Interviewer: This site on a rhodanese domain-containing protein from unclassified Bdellovibrionales mixes charged side chains, hydrophobic ones and exposed backbone. How does a 66-residue minibinder suit all three?

The target is: MKKVVCFLILIKMLVIQAHASDLAIKTISAKDLYKNYLNNSSYQIIDNRPKEKFLAGHIKGAINLTYLSEGSPENVLNQKILTEINKKKKIIFYCTGYDRAYNASKIAITEWKIPQDRIIWFKGGMVEWIQAGYP

The starting binder is: QPSYLEGDTPEERRSILASIVEKYKADPEKLRENRGQVKEVIEAYEEGGEAPDLAEELKAAIEAAQ

In silico complex, binder last:
Amino acid sequence: MKKVVCFLILIKMLVIQAHASDLAIKTISAKDLYKNYLNNSSYQIIDNRPKEKFLAGHIKGAINLTYLSEGSPENVLNQKILTEINKKKKIIFYCTGYDRAYNASKIAITEWKIPQDRIIWFKGGMVEWIQAGYP
Amino acid sequence: QPSYLEGDTPEERRSILASIVEKYKADPEKLRENRGQVKEVIEAYEEGGEAPDLAEELKAAIEAAQ
Repeated sequence: MKKVVCFLILIKMLVIQAHASDLAIKTISAKDLYKNYLNNSSYQIIDNRPKEKFLAGHIKGAINLTYLSEGSPENVLNQKILTEINKKKKIIFYCTGYDRAYNASKIAITEWKIPQDRIIWFKGGMVEWIQAGYP
Repeated sequence: QPSYLEGDTPEERRSILASIVEKYKADPEKLRENRGQVKEVIEAYEEGGEAPDLAEELKAAIEAAQ
């Protein structure tokens, strides 16, 4: 009994680690987002920044669902919200640059079980968007 | 590499900010329209300790465009 339980726990831990280490999230550029996704009703752009930054300016058509890191009390995005959106649309996450949208993409795929082909990460974020000069 | 900035090297990340400085200094109206977003870019570079000279130049451009 104890050996079997420990073995299953170790297997679960190894599977989680292997899944996370092999994770390849689809990324897009600001040009791709502008040309192919900005006005595409099949996609929802989700801004993972804090609300005050979103209100100060955001990508046209984005909605604000803050996500910092797993367990953060500041998080607004959660599994229930994302699952409901994903019933209708594929997801594009972005933030200022890298960290928040990566964390949101990772937890959505690895913990919230959103199929990986339903998630796109705009990796360059607001920095790349501002560099490109898009609305 | 700071994880919150795009670019594989400090030189690439500096080049990105340099292009932003050039674009928004040349177009004060666009800078005013995007003031909050441009400030956020400044903050990201300051947090990473990258290109502080360009970050200061961009701040000065914001003040000049008011």

Designer: All structures and binding outcomes here are computed, not measured. Each mutant is compared with the current lead, initially the starting binder.

Interviewer: What does G36P do in the binder's second helix?

Designer: It is predicted to strengthen binding and becomes the current lead. Glycine only grazes target A56, whereas proline rests against it, and binder Q37 gains a hydrogen bond to that residue's backbone. The ring plausibly adds both surface and rigidity.

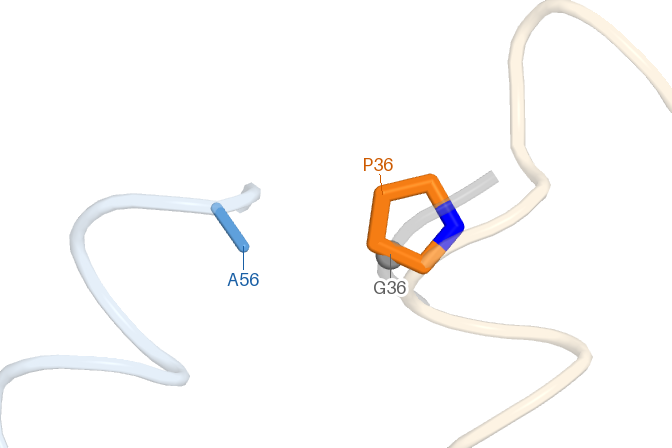
G36P beside target A56, with the old side chain gray, the new orange and target residues blue. Here and below, any dashes link polar atoms that lie close in one sampled model; the text goes by what most predictions agree on, which may be fewer bonds.

Interviewer: And E6K in the N-terminal loop, with Y24I in the first helix?

Designer: Predicted affinity falls sharply, and no reliable pose emerges. E6 lies against target K123 and G124, where lysine might be repelled. Y24 hydrogen-bonds to the backbone of target I130, which isoleucine's side chain cannot do. Either could be responsible.

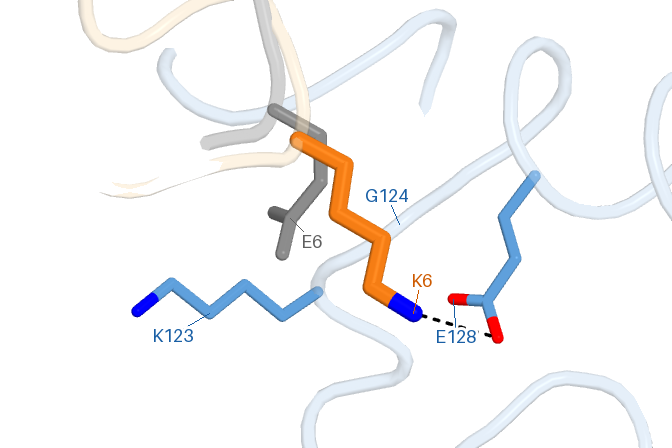
E6K with target K123, G124 and E128.

Interviewer: How about E40D with A44Q, both in the second helix?

Designer: That mutant ranks far worse. Aspartate keeps glutamate's salt bridge to target R49 and hydrogen bond to T96, and glutamine adds its own bond to T96. Binder Q37 loses its bond to target A56, but the contacts hardly explain so large a drop.

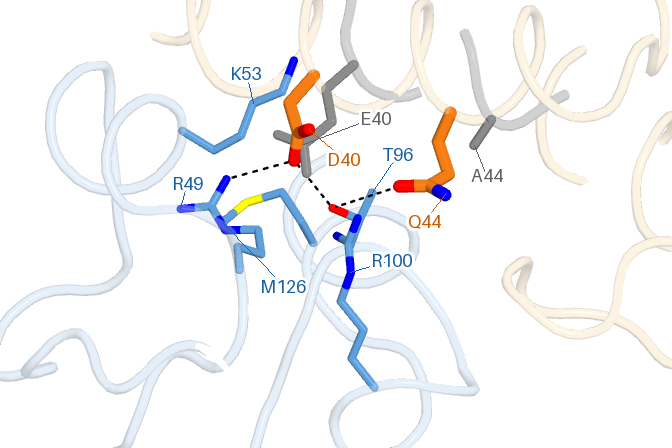
E40D and A44Q with target R49, K53, T96, R100 and M126.

Interviewer: Suppose N34L is combined with P36G?

Designer: The pair is predicted to weaken binding. Leucine merely brushes target I130, where asparagine has no steady partner. Restoring glycine gives up the packing and Q37's bond at target A56, consistent with proline's earlier benefit.

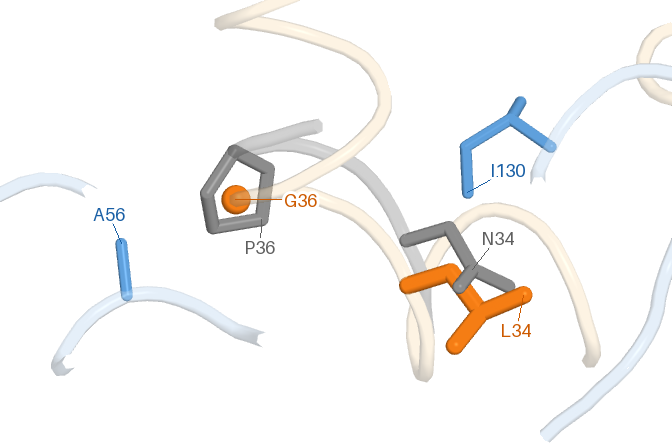
P36G and N34L with target A56 and I130.

Interviewer: What about L5Y in the loop, with N34R?

Designer: Predicted affinity rises, making this the current lead. Tyrosine lies against target K123 and G124, replacing leucine's faint touch on Y98. Arginine reaches the backbone of target Y134 with a hydrogen bond and leans on P135. This mutant alone cannot divide the credit.

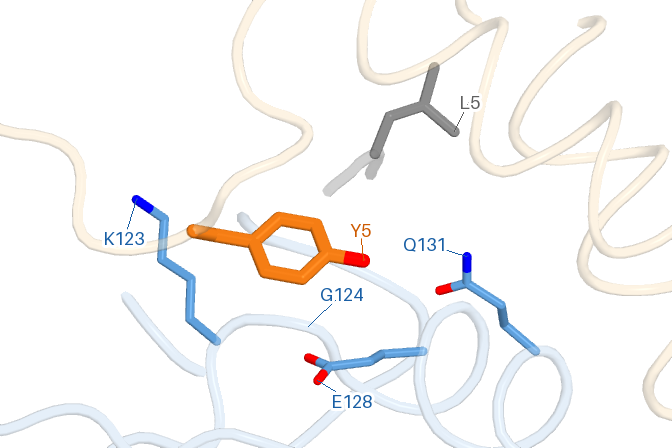
L5Y, with the old binder overlaid on the new pose, near target K123, G124, E128 and Q131.

Interviewer: And the neighboring loop mutation Y4L?

Designer: It ranks worse. Tyrosine skims target K123, while leucine skims T96, G97, Y98 and V127 without settling. Binder Y5 also leaves target G124, so the loop may be less well seated.

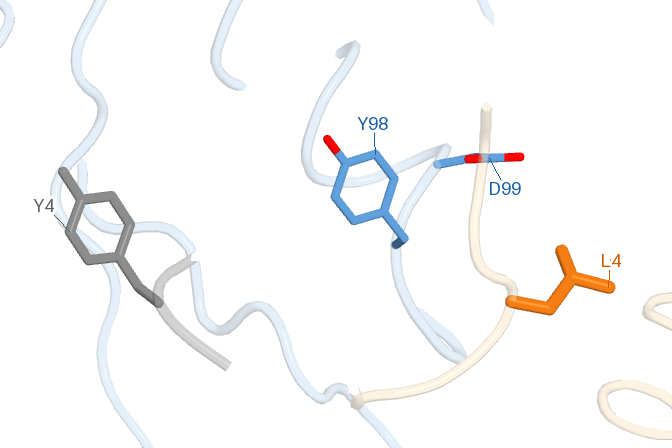
Y4L, with the old binder overlaid on the new pose, near target Y98 and D99.

Interviewer: What happens with E40I?

Designer: Predicted binding weakens greatly, with no dependable pose. Glutamate pairs with target R49, lies against K53 and hydrogen-bonds to T96. Isoleucine offers neither charge nor an acceptor, probably leaving that polar cluster unsatisfied.

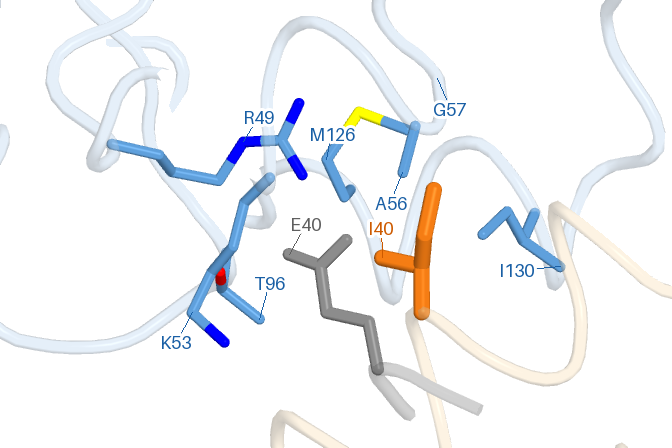
E40I with target residues including R49, K53 and T96.

Interviewer: How does Y24G fare with A44K?

Designer: It ranks far worse, and its placement is uncertain. Glycine removes the ring and hydroxyl that meet target I130. Lysine puts a long, positive side chain where alanine just grazes target T96. Their effects cannot be separated.

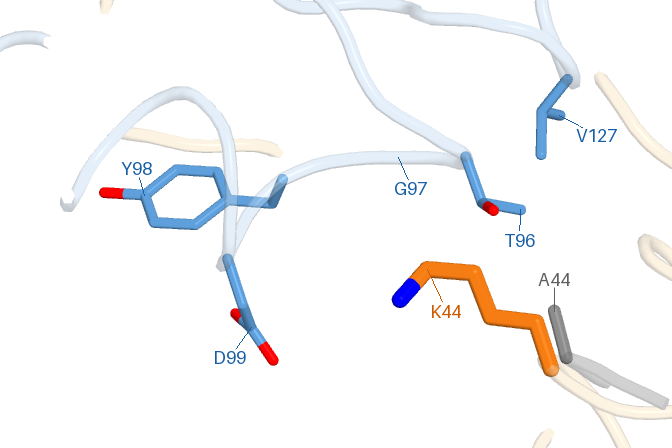
A44K with target T96, G97, Y98, D99 and V127.

Interviewer: And E40D by itself?

Designer: Predicted affinity falls. Aspartate retains the links to target R49 and T96 and even forms a salt bridge with K53, but binder Q37 again loses its bond to target A56. Perhaps the shorter acid reaches its partners only by shifting the helix.

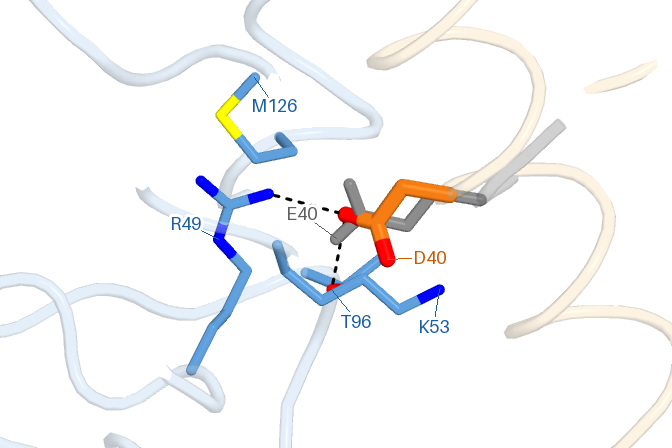
E40D with target R49, K53, T96 and M126.

Interviewer: What does reverting the loop with Y5L do?

Designer: The ranking is essentially unchanged, and the current lead keeps tyrosine. Leucine gives up target K123 and G124 for a light touch on Y98, and binder D8 loses its salt bridge to K123. That tolerance suggests N34R supplied most of the earlier gain.

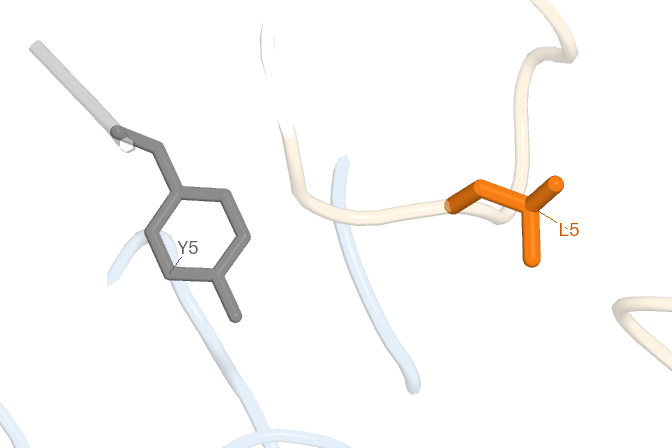
Y5L, with the old binder overlaid on the new pose and no target residue near enough to draw.

Interviewer: What about K23Q in the first helix?

Designer: It is predicted to weaken binding. Lysine's packing against target Q131 gives way to a hydrogen bond with that residue's backbone, and binder Y5 leaves target G124. The new bond apparently does not repay those losses.

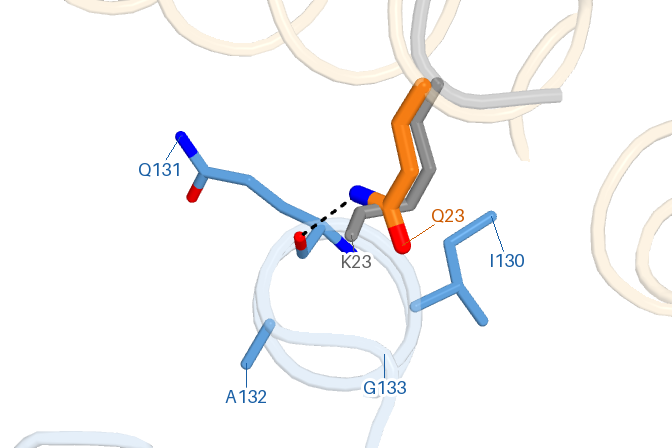
K23Q with target I130, Q131, A132 and G133.

Interviewer: And I16F, in the same helix?

Designer: This mutant ranks worse. Isoleucine meets target Q131, while phenylalanine also covers V127 and E128. Binder Y5 loses target G124, so the ring may disturb the loop, though the contacts leave the cause unclear.

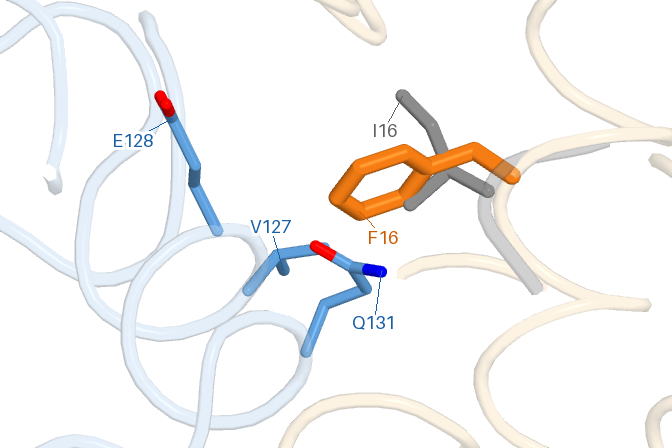
I16F with target V127, E128 and Q131.

Interviewer: Take Y5W together with Y45L in the second helix.

Designer: Predicted affinity drops steeply. Tryptophan keeps target K123 and trades G124 for Y98 and V127. Position 45 only brushes target V127 with either side chain. These contacts do not account for the loss.

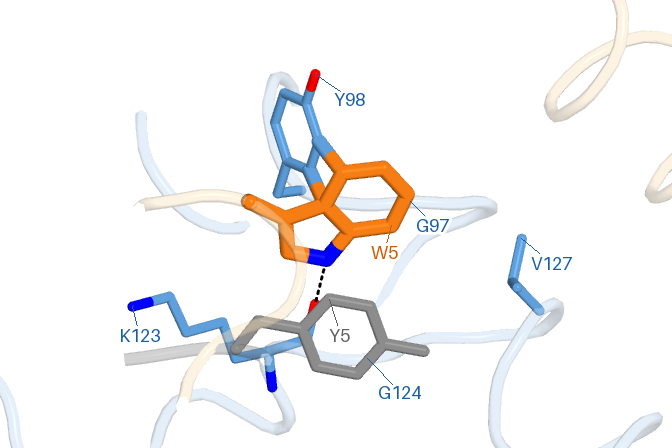
Y5W, with the old binder overlaid on the new pose, near target G97, Y98, K123, G124 and V127.

Interviewer: What does the charge reversal E40R do?

Designer: It ranks far worse and yields no trustworthy pose. Arginine would put positive charge where glutamate meets target R49 and K53, so repulsion likely replaces attraction.

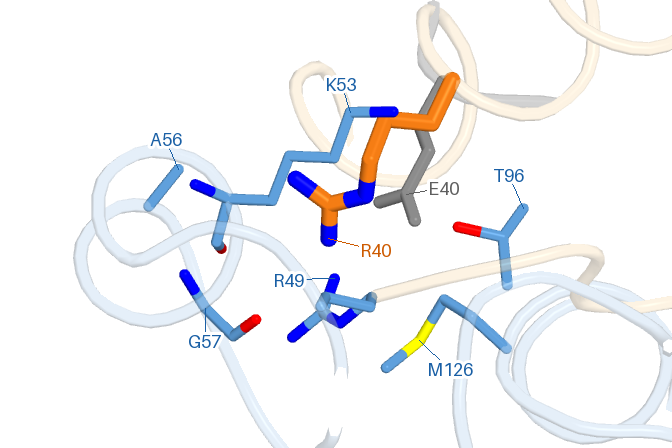
E40R, overlaid on the earlier design's pose, with target residues including R49, K53 and T96.

Interviewer: And R34M with I42V, both in the second helix?

Designer: Together they are predicted to weaken binding. Methionine loses arginine's hold on target Y134 and P135 and only grazes I130. Neither residue at position 42 steadily touches the target, so I suspect R34M, although valine could affect the fold.

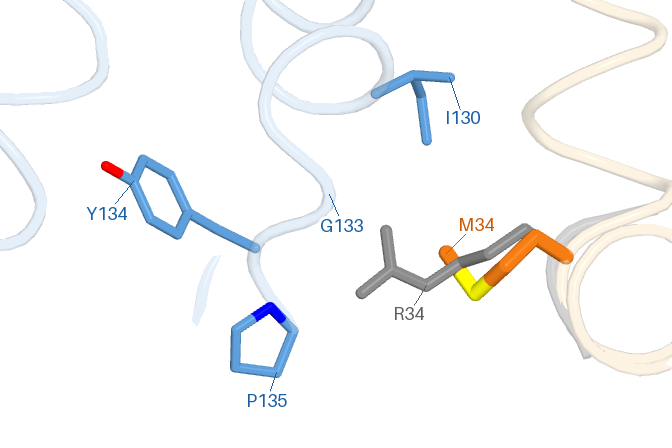
R34M with target I130, G133, Y134 and P135.

Interviewer: How about I16L with R34A?

Designer: Predicted affinity falls. Leucine adds target V127 to isoleucine's contact with Q131, while alanine has no steady partner. Losing arginine's bond to target Y134 is again a plausible cause, though I16L may contribute.

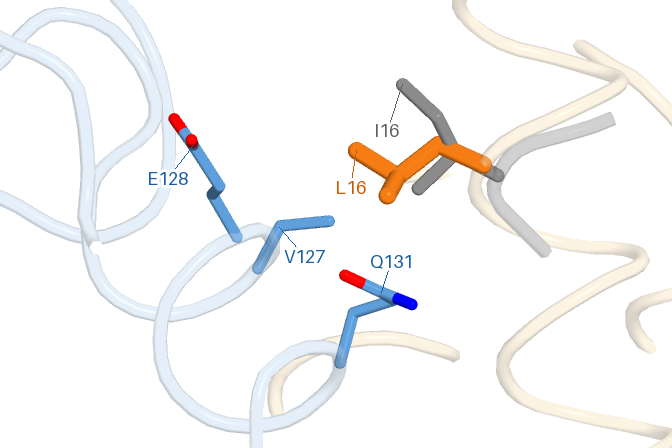
I16L with target V127, E128 and Q131.

Interviewer: What if Y4L is paired with E6F?

Designer: The mutant ranks better and becomes the current lead. Glutamate has no steady partner by now, whereas phenylalanine covers target G97, G124 and V127. Binder L4 and Y5 settle on target Y98, and backbone-mediated hydrogen bonds join binder S3 to target D99 and Y5 to target G97. Since Y4L alone ranks worse, the new ring probably seats the loop, perhaps making leucine useful.

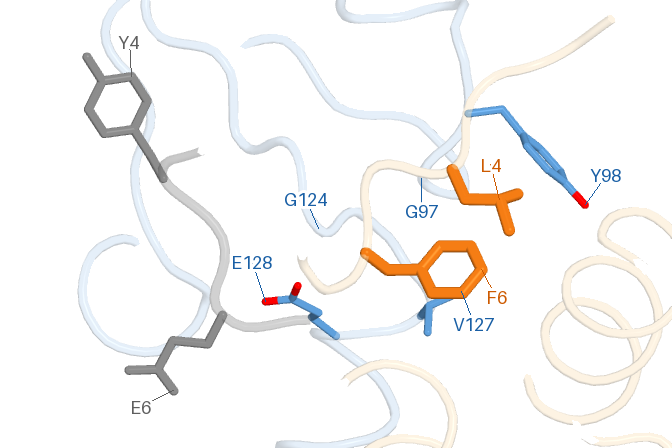
E6F and Y4L, with the old binder overlaid on the new pose, near target G97, Y98, G124, V127 and E128.

Interviewer: And P36V with E40I?

Designer: Predicted binding weakens greatly. Valine still rests on target A56, but isoleucine abandons R49, K53 and T96 for hydrophobic contact with M126 and I130. Binder Y5 also loses its backbone bond to target G97. The result echoes E40I alone, though valine may share the cost.

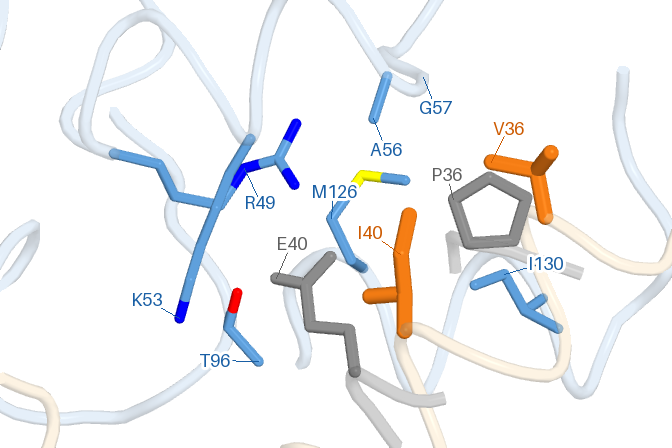
E40I and P36V with target residues including R49, K53, A56, T96, M126 and I130.

Interviewer: Which design comes out on top?

Designer: The one carrying Y4L, L5Y, E6F, N34R and G36P. It ranks far better than the start and has a confidently predicted interface.

Its sequence is: QPSLYFGDTPEERRSILASIVEKYKADPEKLRERRPQVKEVIEAYEEGGEAPDLAEELKAAIEAAQ

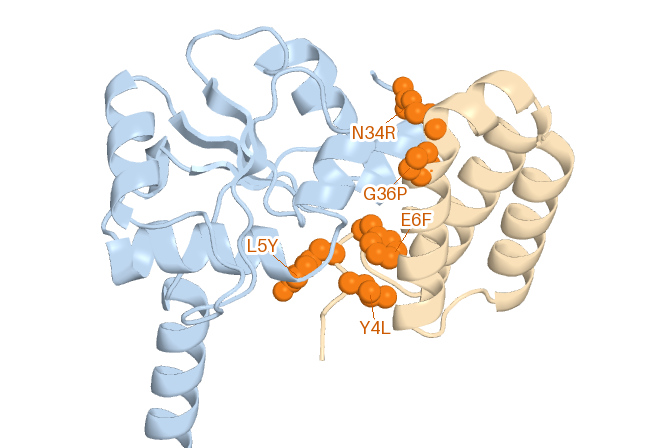
The final complex, with the target pale blue, the binder pale orange and side chains that differ from the start as orange spheres.

Interviewer: So what does this target want from a binder?

Designer: The predictions favor glutamate at binder position 40, facing target R49, K53 and T96. Along that helix, they favor proline at 36 against target A56 and arginine at 34 reaching the Y134 backbone. Binder Q37, V41 and Y24 gather around target I130, though none is changed alone.

In the loop, they favor an aromatic ring at 6 over target G97, G124 and V127, accompanied by L4 and Y5 on target Y98. In the first helix, I16 and K23 are preferred to the alternatives tried.

They disfavor a shorter acid at 40, and a hydrophobic or positive residue there even more. Extra contacts alone, as with I16F, do not ensure better predicted binding.